# Fitting a nanobody to a Methanoregula glyoxalase-family protein

A lone tryptophan lies on one strand of this binding site, among other aromatics, methionines and several loops. The target is a glyoxalase/bleomycin resistance protein/dioxygenase from Methanoregula, and the binder is a 118-residue nanobody.

Target sequence: MPNLTHFMIPADDVDRAKRFYAALLNWKIDPVVPSRDPGGIAAMQYHEITTGPVEPGALNTGGLYKRHQKEPILSFVRVEDIEGVVSKVEMLGGKIMMPVSEIPGVGLTAMILDTEGNLIGIWTPIE

Starting nanobody: QVQLVESGGGLVQPGGSLRLSCAASGFNLMHYDVNWYRQVPGQGLEWVTSITLLGYTAYADSVKGRFTVSRDNPKSTVSLQMNSLKPEDTGVYYCMALSRLRGSYYHWGQGTQVTVSS

Predicted structure:
């Protein structure tokens, strides 16, 4: 039975959203600093979110990033057999938006619409 | 060998055009949002434009109407057409591919210089 393992919060103003969640929920929201920094790329708008304590069934990590369209919050479901899962999507009334492809260093991913038009991420780790 | 490489930069007169390319090798850009940034001397990075994995585009106000971003997933490339170039467009242009699954697993190009000057 697959779990949600990652979430992404888009923001029109990343600093404003960061202050909101830090003040309201005491979330830790840290900028992703590239290992290579050509002239201050550390000001990039992607941030990692760490929520509450690690515990069974908790979703503890996510991302905060700059919105460029009207993207909603995006959730990712970790599966063991991504090809098997994706092969059933259209039969069950969903739509494949992006087919299975590799994200190096992470795993395989796909993007689907459910029957309600919500965008959902599906992934499996390489390891 | 996972690599993201920009090309197409150069020296151009004001009012001219350049077409930048951002090409991935060792992986495909299909599941990535691709962003263009530029670094102006003495300043940090400035966001220029983005194209999402679904093809939606956004532009900084300073480049709207002059720049067009597009993607070609089969060729694993993103292109930036820059028209009506101005001296203030001078800088090093970087493409960056960001996966929404893991933002810490991003890819940066090495940059390509664009110089707009008489």
């Amino acid at each position: 039975m697959p779990n949600l393992t990652h979430f992404m919060i888009p923001a029109d103003d990343v600093d404003r959203a960061k202050r909101f969640y830090a003040a309201l929920l005491n979330w830790k929201i840290d900028p992703v600093v590239p290992s290579r920094d050509p002239g201050g790329i550390a000001a990039m708008q992607y941030h990692e979110i760490t929520t509450g304590p690690v515990e069974p069934g908790a979703l503890n990590t996510g991302g905060l990033y700059k919105r460029h369209q009207k993207e909603p919050i995006l959730s990712f479901v970790r599966v063991e057999d991504i090809e098997g899962v994706v092969s059933k999507v259209e039969m069950l009334g969903g739509k494949i938006m992006m087919p299975v492809s590799e994200i190096p260093g992470v795993g395989l991913t796909a993007m689907i619409l459910d029957t309600e038009g919500n965008l959902i991420g599906i992934w499996t780790p390489i390891e | 060998q996972v690599q993201l490489v920009e090309s197409g930069g150069g020296l151009v007169q004001p009012g001219g055009s350049l077409r930048l390319s951002c090409a991935a090798s060792g992986f495909n850009l299909m599941h990535y949002d691709v962003n263009w940034y530029r670094q102006v001397p003495g300043q940090g990075l400035e966001w220029v434009t983005s194209i999402t994995l679904l093809g939606y585009t956004a532009y900084a106000d300073s480049v709207k109407g002059r720049f067009t971003v597009s993607r070609d997933n089969p060729k694993s490339t993103v292109s930036l057409q820059m028209n009506s170039l101005k001296p203030e467009d001078t800088g090093v242009y970087y493409c960056m591919a960001l996966s929404r699954l893991r933002g810490s697993y991003y890819h940066w190009g090495q940059g390509t210089q664009v110089t707009v000057s008489s």

Every structure here, and every gain, loss or tie, is computed rather than measured. Numbering is sequential along each chain, not by an antibody scheme. Each mutant is built on the incumbent, the best design so far, and all mutations are in the nanobody.

## 1. L101Y and Y105I

In CDR3, L101 lies against target F76, I103, V106 and W123, while Y105 touches target G105 and V106. As far as predicted binding goes, the pair is neutral, so the starting design stays.

Y101 keeps most of the hydrophobic patch but loses the backbone hydrogen bond to target H6, and I105 only grazes target P104. New contacts from Y106 to target A42 may compensate.

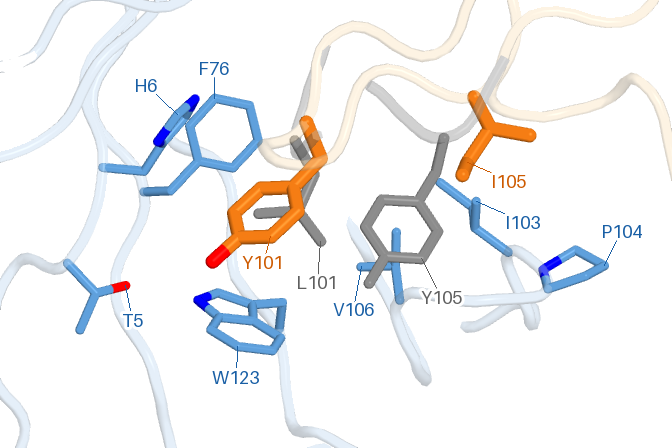
L101Y and Y105I near target F76, P104, V106 and W123, with old side chains gray, new ones orange and target residues blue. Throughout, dashed lines are the polar contacts of just the one model drawn; the description keeps to bonds found in a majority of the models.

## 2. H31F and Y56L

H31 in CDR1 nestles against target M98, S101, T109 and A110, hydrogen bonding to the backbone of P99 and T109. Y56 in CDR2 touches target Q69. Given these mutations, the model would expect diminished binding.

No reliable pose emerges. Phenylalanine cannot make histidine's side-chain hydrogen bonds, a plausible cause, though Y56L may contribute.

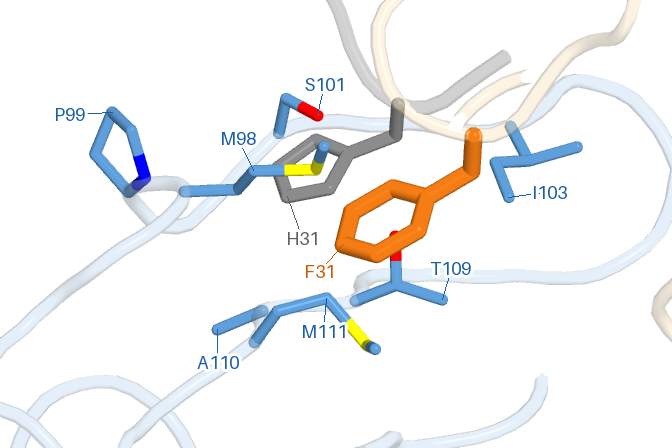
H31F with target M98, P99, S101, T109 and A110.

## 3. L98W and R100T

In CDR3, L98 rests on target Y46, while R100 packs and hydrogen bonds with target Y65 and forms a salt bridge with E71. Against the target, this mutant performs worse than the incumbent in the prediction.

The model cannot place it confidently. Tryptophan may crowd Y46, or branched threonine may suit the loop poorly.

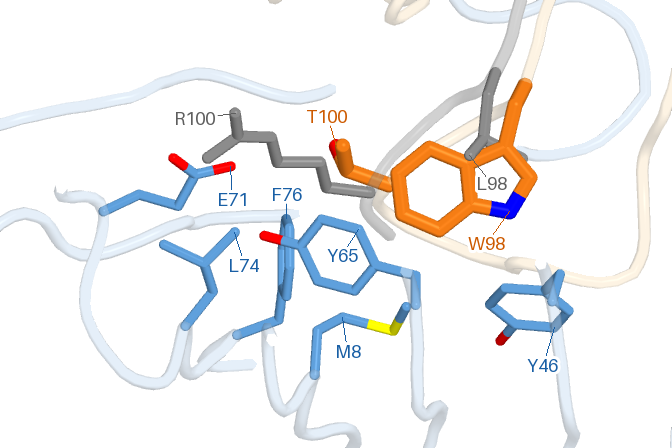
L98W and R100T with target Y46, Y65 and E71.

## 4. L98I and Y105N

Again, L98 touches target Y46, and Y105 lies on target G105 and V106. Seemingly, this mutant's predicted affinity is higher than the incumbent's, and both mutations carry forward.

I98 stays on Y46, while N105 keeps V106 and hydrogen bonds to the backbone of target P104. Nanobody D33 also gains a hydrogen bond to Y46. A small amide plausibly suits the loop's exposed backbone, but neither mutation is tested alone.

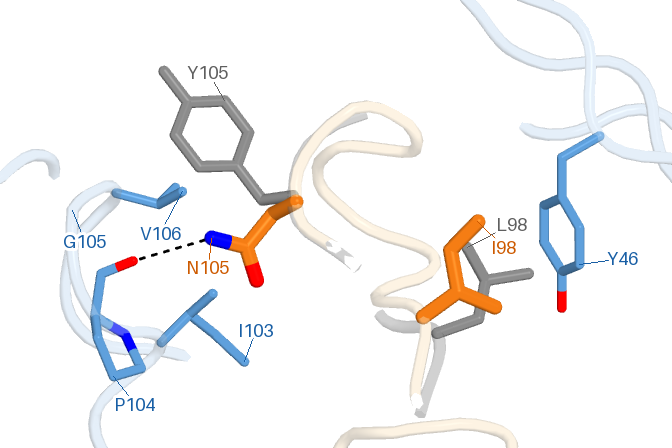
L98I and Y105N with target Y46, P104 and V106.

## 5. R100G and Y106H

R100 now lies along target M8, Y65 and L74, still paired with E71. Y106, also in CDR3, covers target V32 and P34. The mutant is predicted to bind just as the incumbent does, and is not kept.

G100 retains only its backbone hydrogen bond to target H6, while H106 holds P34 and a bond to the target's S35 backbone. The salt bridge looks dispensable, although new contacts from nanobody N35 to target Y46 could mask a cost.

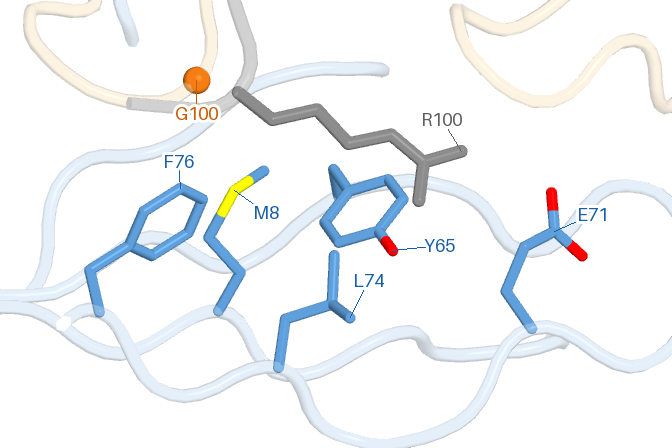
R100G with target M8, Y65, E71 and L74.

## 6. L53F and A58T

In CDR2, L53 touches target M111 and A58 touches target H68. For modelled binding, these mutations are neutral, and the incumbent stands.

F53 additionally reaches target M98, and T58 stays on H68. Methionines generally pack well against rings, but here that brings no net gain.

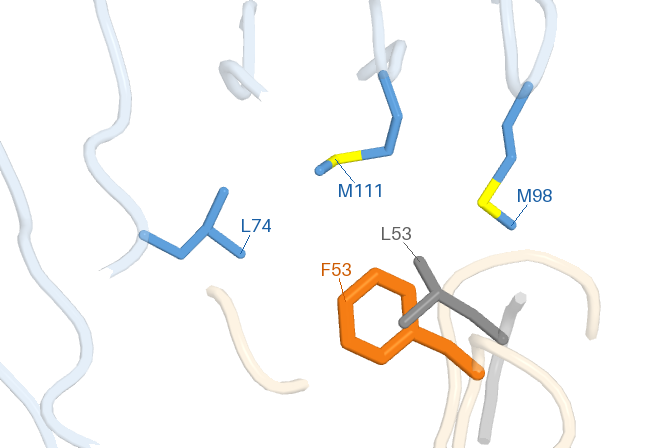
L53F with target L74, M98 and M111.

## 7. Y32W and I98L

Y32 in CDR1 leans on target I103, and I98 on target Y46. With these swaps, the model expects weaker binding.

It finds no convincing pose. Since the starting design docks with L98, suspicion falls more on the bulky tryptophan.

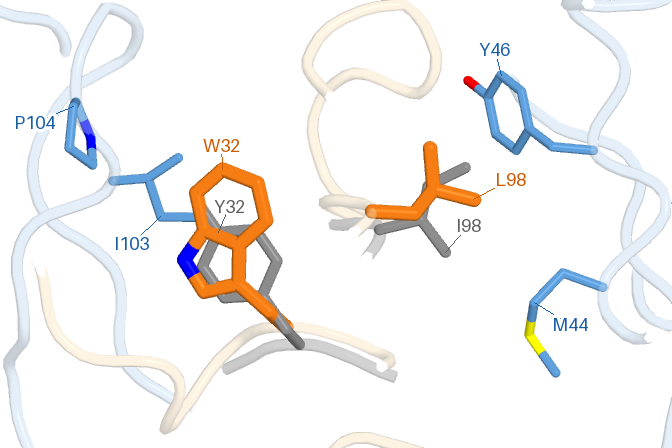
Y32W and I98L with target Y46, I103 and P104.

## 8. L53F and G103I

L53 sits on target M111, while G103 in CDR3 hardly reaches target V32 and E48. This mutant outperforms the incumbent in the prediction and takes its place.

The nanobody's new I103 packs against target M8, V32, Y46, H47 and E48, and F53 contacts target M98, M111 and L119. L53F gave no gain in mutant 6, so filling the space beside glycine is the likelier explanation, though not an isolated one.

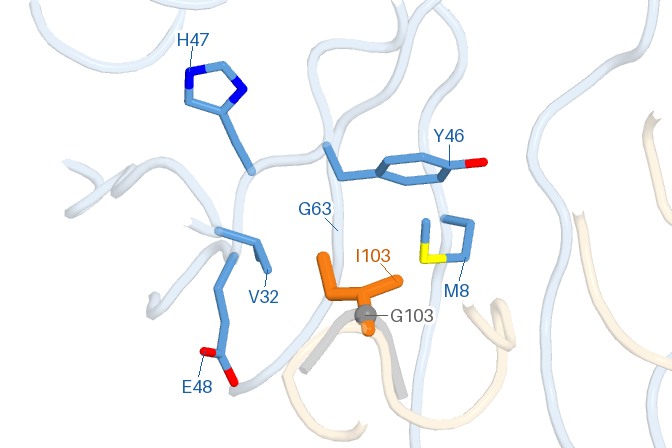
G103I with target M8, V32, Y46, H47 and E48.

## 9. L101F and I103E

L101 contacts target F76, V106 and W123, and nanobody I103 fills the hollow beside target M8 and Y46. Predicted affinity appears far lower than the incumbent's.

F101 trades W123 for target I103 and T109, while E103 finds no stable partner. A carboxylate probably fares badly among hydrophobic groups and next to the target's acidic E48.

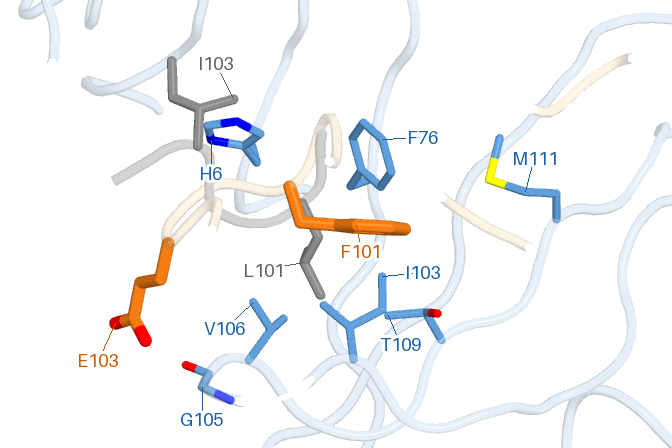
L101F and I103E, with target F76, I103, V106 and T109 drawn.

## 10. I98M and N105W

I98 touches target Y46, and N105 hydrogen bonds to the target's P104 backbone. The model suggests this mutant should bind less avidly than the incumbent.

M98 of the nanobody still meets Y46. W105 lies on target G105 and V106, much like the original tyrosine, and lacks the hydrogen bond, which may explain the decline.

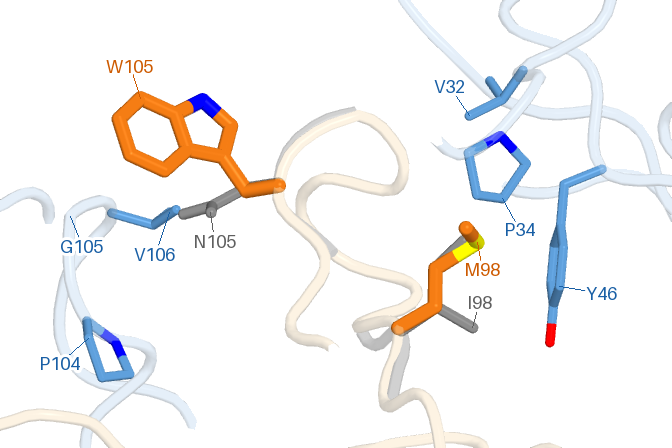
I98M and N105W with target Y46, P104, G105 and V106.

## 11. M30I and R100Y

M30 in CDR1 touches target M98 and P99. R100 runs along target M8, Y65, L74 and F76, with its salt bridge to E71. As far as computed binding goes, the pair is beneficial, and it becomes the incumbent.

I30 keeps the same partners. Y100 gives up the salt bridge and the hydrogen bond to Y65, but retains the packing and adds target Y46. A ring plausibly suits this largely aromatic surface, though M30I may share the credit.

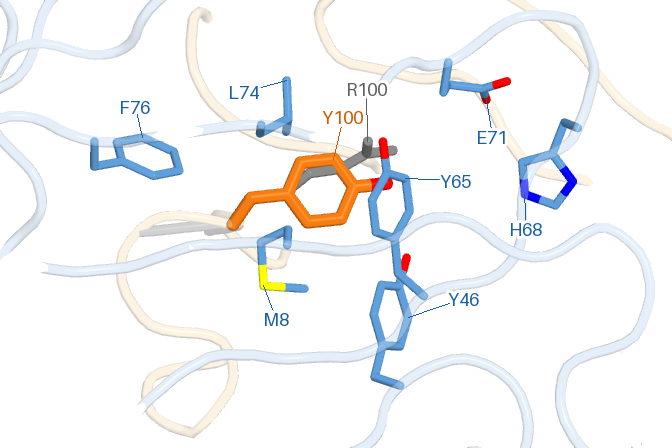
R100Y with target M8, Y46, Y65, E71, L74 and F76.

## 12. Y100P and I103A

Nanobody Y100 and I103 both pack against target M8 and Y46, and Y100's backbone bonds to target H6. Given these mutations, the model would expect greatly diminished binding.

P100 touches only target M8, and A103 only target V32. Much packing vanishes along with the H6 bond. Glycine at 100 kept that bond and was tolerated, so proline's rigid, NH-less backbone may add to the damage.

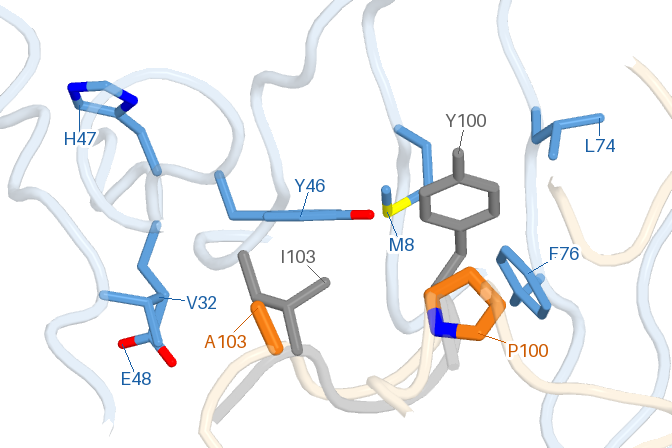
Y100P and I103A with target M8, V32, Y46, L74 and F76.

## 13. L101Y and I103L

L101 sits on target F76, V106 and W123, while nanobody I103 spans target M8, V32 and Y46 through E48. In the model, this mutant performs worse than the incumbent.

Y101 gains a hydrogen bond to the target's A110 backbone, but nanobody H31 loses its bond to target T109. L103 no longer reaches Y46 or H47. Since L101Y was tolerated in mutant 1, leucine's different branching may be the problem.

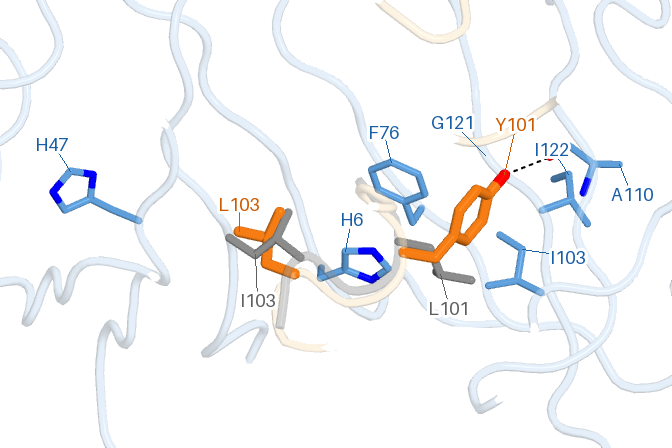
L101Y and I103L with target H47, F76, I103 and A110.

## 14. Y56H and Y106I

Y56 touches target Q69 and E71, and Y106 covers target V32 and P34. Seemingly, the computed affinity is lower than the incumbent's.

H56 keeps only Q69, and I106 shifts to target Y46. Nanobody W108 also leaves P34, while nanobody D33 approaches the like-charged E71. Histidine at 106 held P34 in mutant 5, so that loop may prefer a ring.

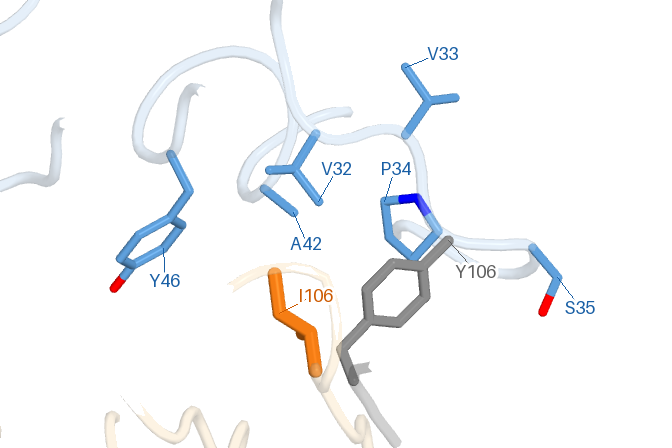
Y106I with target V32, P34 and Y46.

## 15. A58Q and S99M

A58 meets target H68, and S99 in CDR3 meets target I103. This mutant is predicted to bind far less avidly than the incumbent.

No trustworthy pose results. Both mutations put long side chains where short ones fit, so crowding is possible at either site.

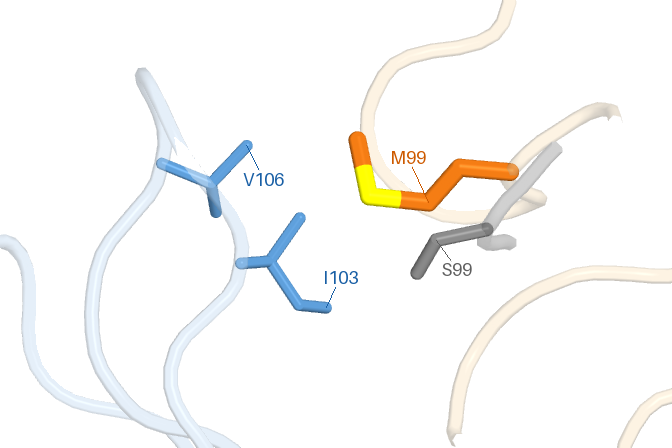
S99M with target I103 and V106.

## 16. Y32R and S50N

Y32 rests on target I103, and S50 in CDR2 on target H68. For predicted binding, the pair is strongly detrimental.

N50 keeps H68, but R32 merely brushes target I103 and P104, and nanobody Y100 loses target Y46. Arginine is probably a poor substitute against this hydrophobic loop, though S50N cannot be cleared.

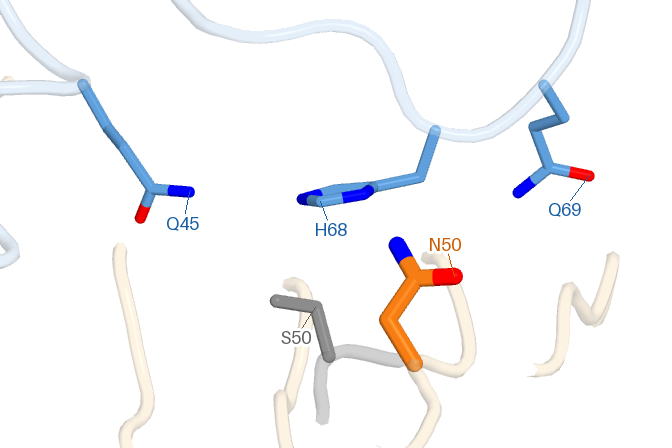
S50N with target Q45, H68 and Q69.

## 17. H31F and Y56N

H31 hydrogen bonds to the target backbone at P99 and T109, while Y56 touches target Q69 and E71. With these mutations, the model expects much weaker binding.

As in mutant 2, the pose is unresolved. That reinforces the case for histidine, although both mutants also remove Y56.

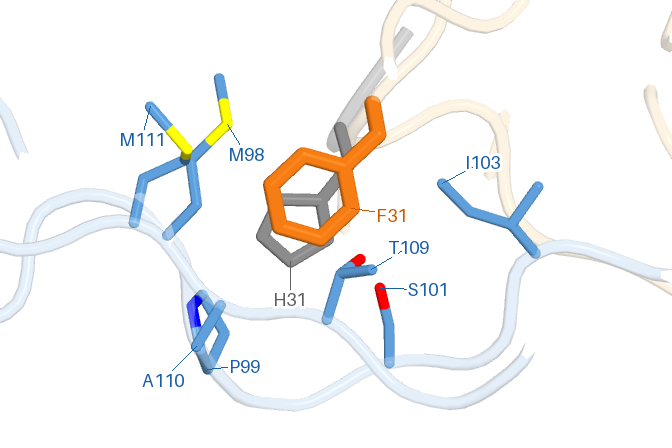
H31F beside target P99, T109, A110 and M111.

## 18. L54F and R102K

L54 in CDR2 touches target L119, and R102 in CDR3 touches target V106. Against the target, this mutant is predicted to do worse than the incumbent.

Both replacements keep their partners. Nanobody Y100 loses target Y46, but the contacts offer no clear explanation.

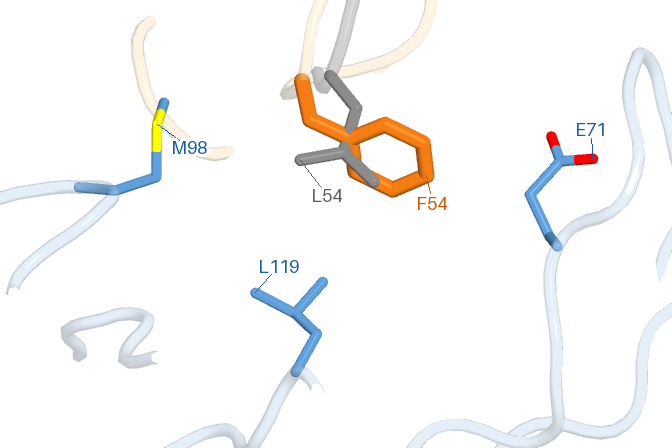
L54F with target E71, M98 and L119.

## What this target wants

The best design is mutant 11, carrying M30I, L53F, L98I, R100Y, G103I and Y105N. Its predicted binding is far better than the start's, with moderate confidence in the modelled interface.

Final nanobody: QVQLVESGGGLVQPGGSLRLSCAASGFNLIHYDVNWYRQVPGQGLEWVTSITFLGYTAYADSVKGRFTVSRDNPKSTVSLQMNSLKPEDTGVYYCMAISYLRISNYHWGQGTQVTVSS

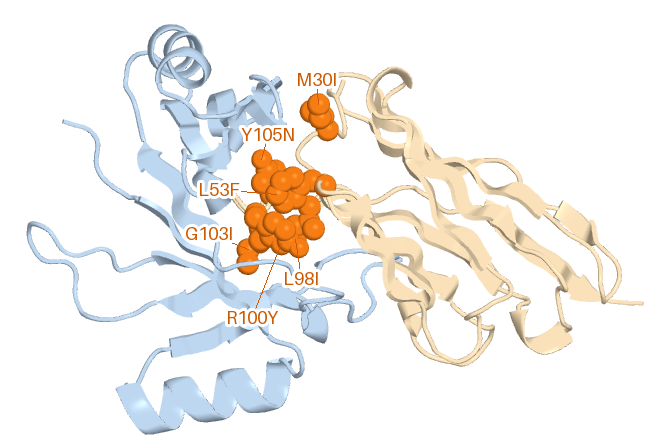
The final complex, with the target pale blue, the nanobody pale orange and side chains that differ from the start as orange spheres.

Mutations came in pairs, so individual preferences are inferences. The predictions favor a largely hydrophobic CDR3: tyrosine at 100 and isoleucine at 103 around target M8 and Y46, isoleucine at 98 on that same tyrosine, and leucine at 101 against target F76 and W123. A ring at 106 covers target P34.

They also favor polar groups facing exposed target backbone, namely histidine at 31 and asparagine at 105. Nanobody Y32 and Y56 seem worth keeping, while I30 and F53 sit comfortably by target M98 without a demonstrated benefit of their own.

The predictions argue against proline at 100, an acid or anything smaller than isoleucine at 103, phenylalanine at 31, tryptophan at 32, 98 or 105, arginine at 32, and lengthening 58 and 99 together.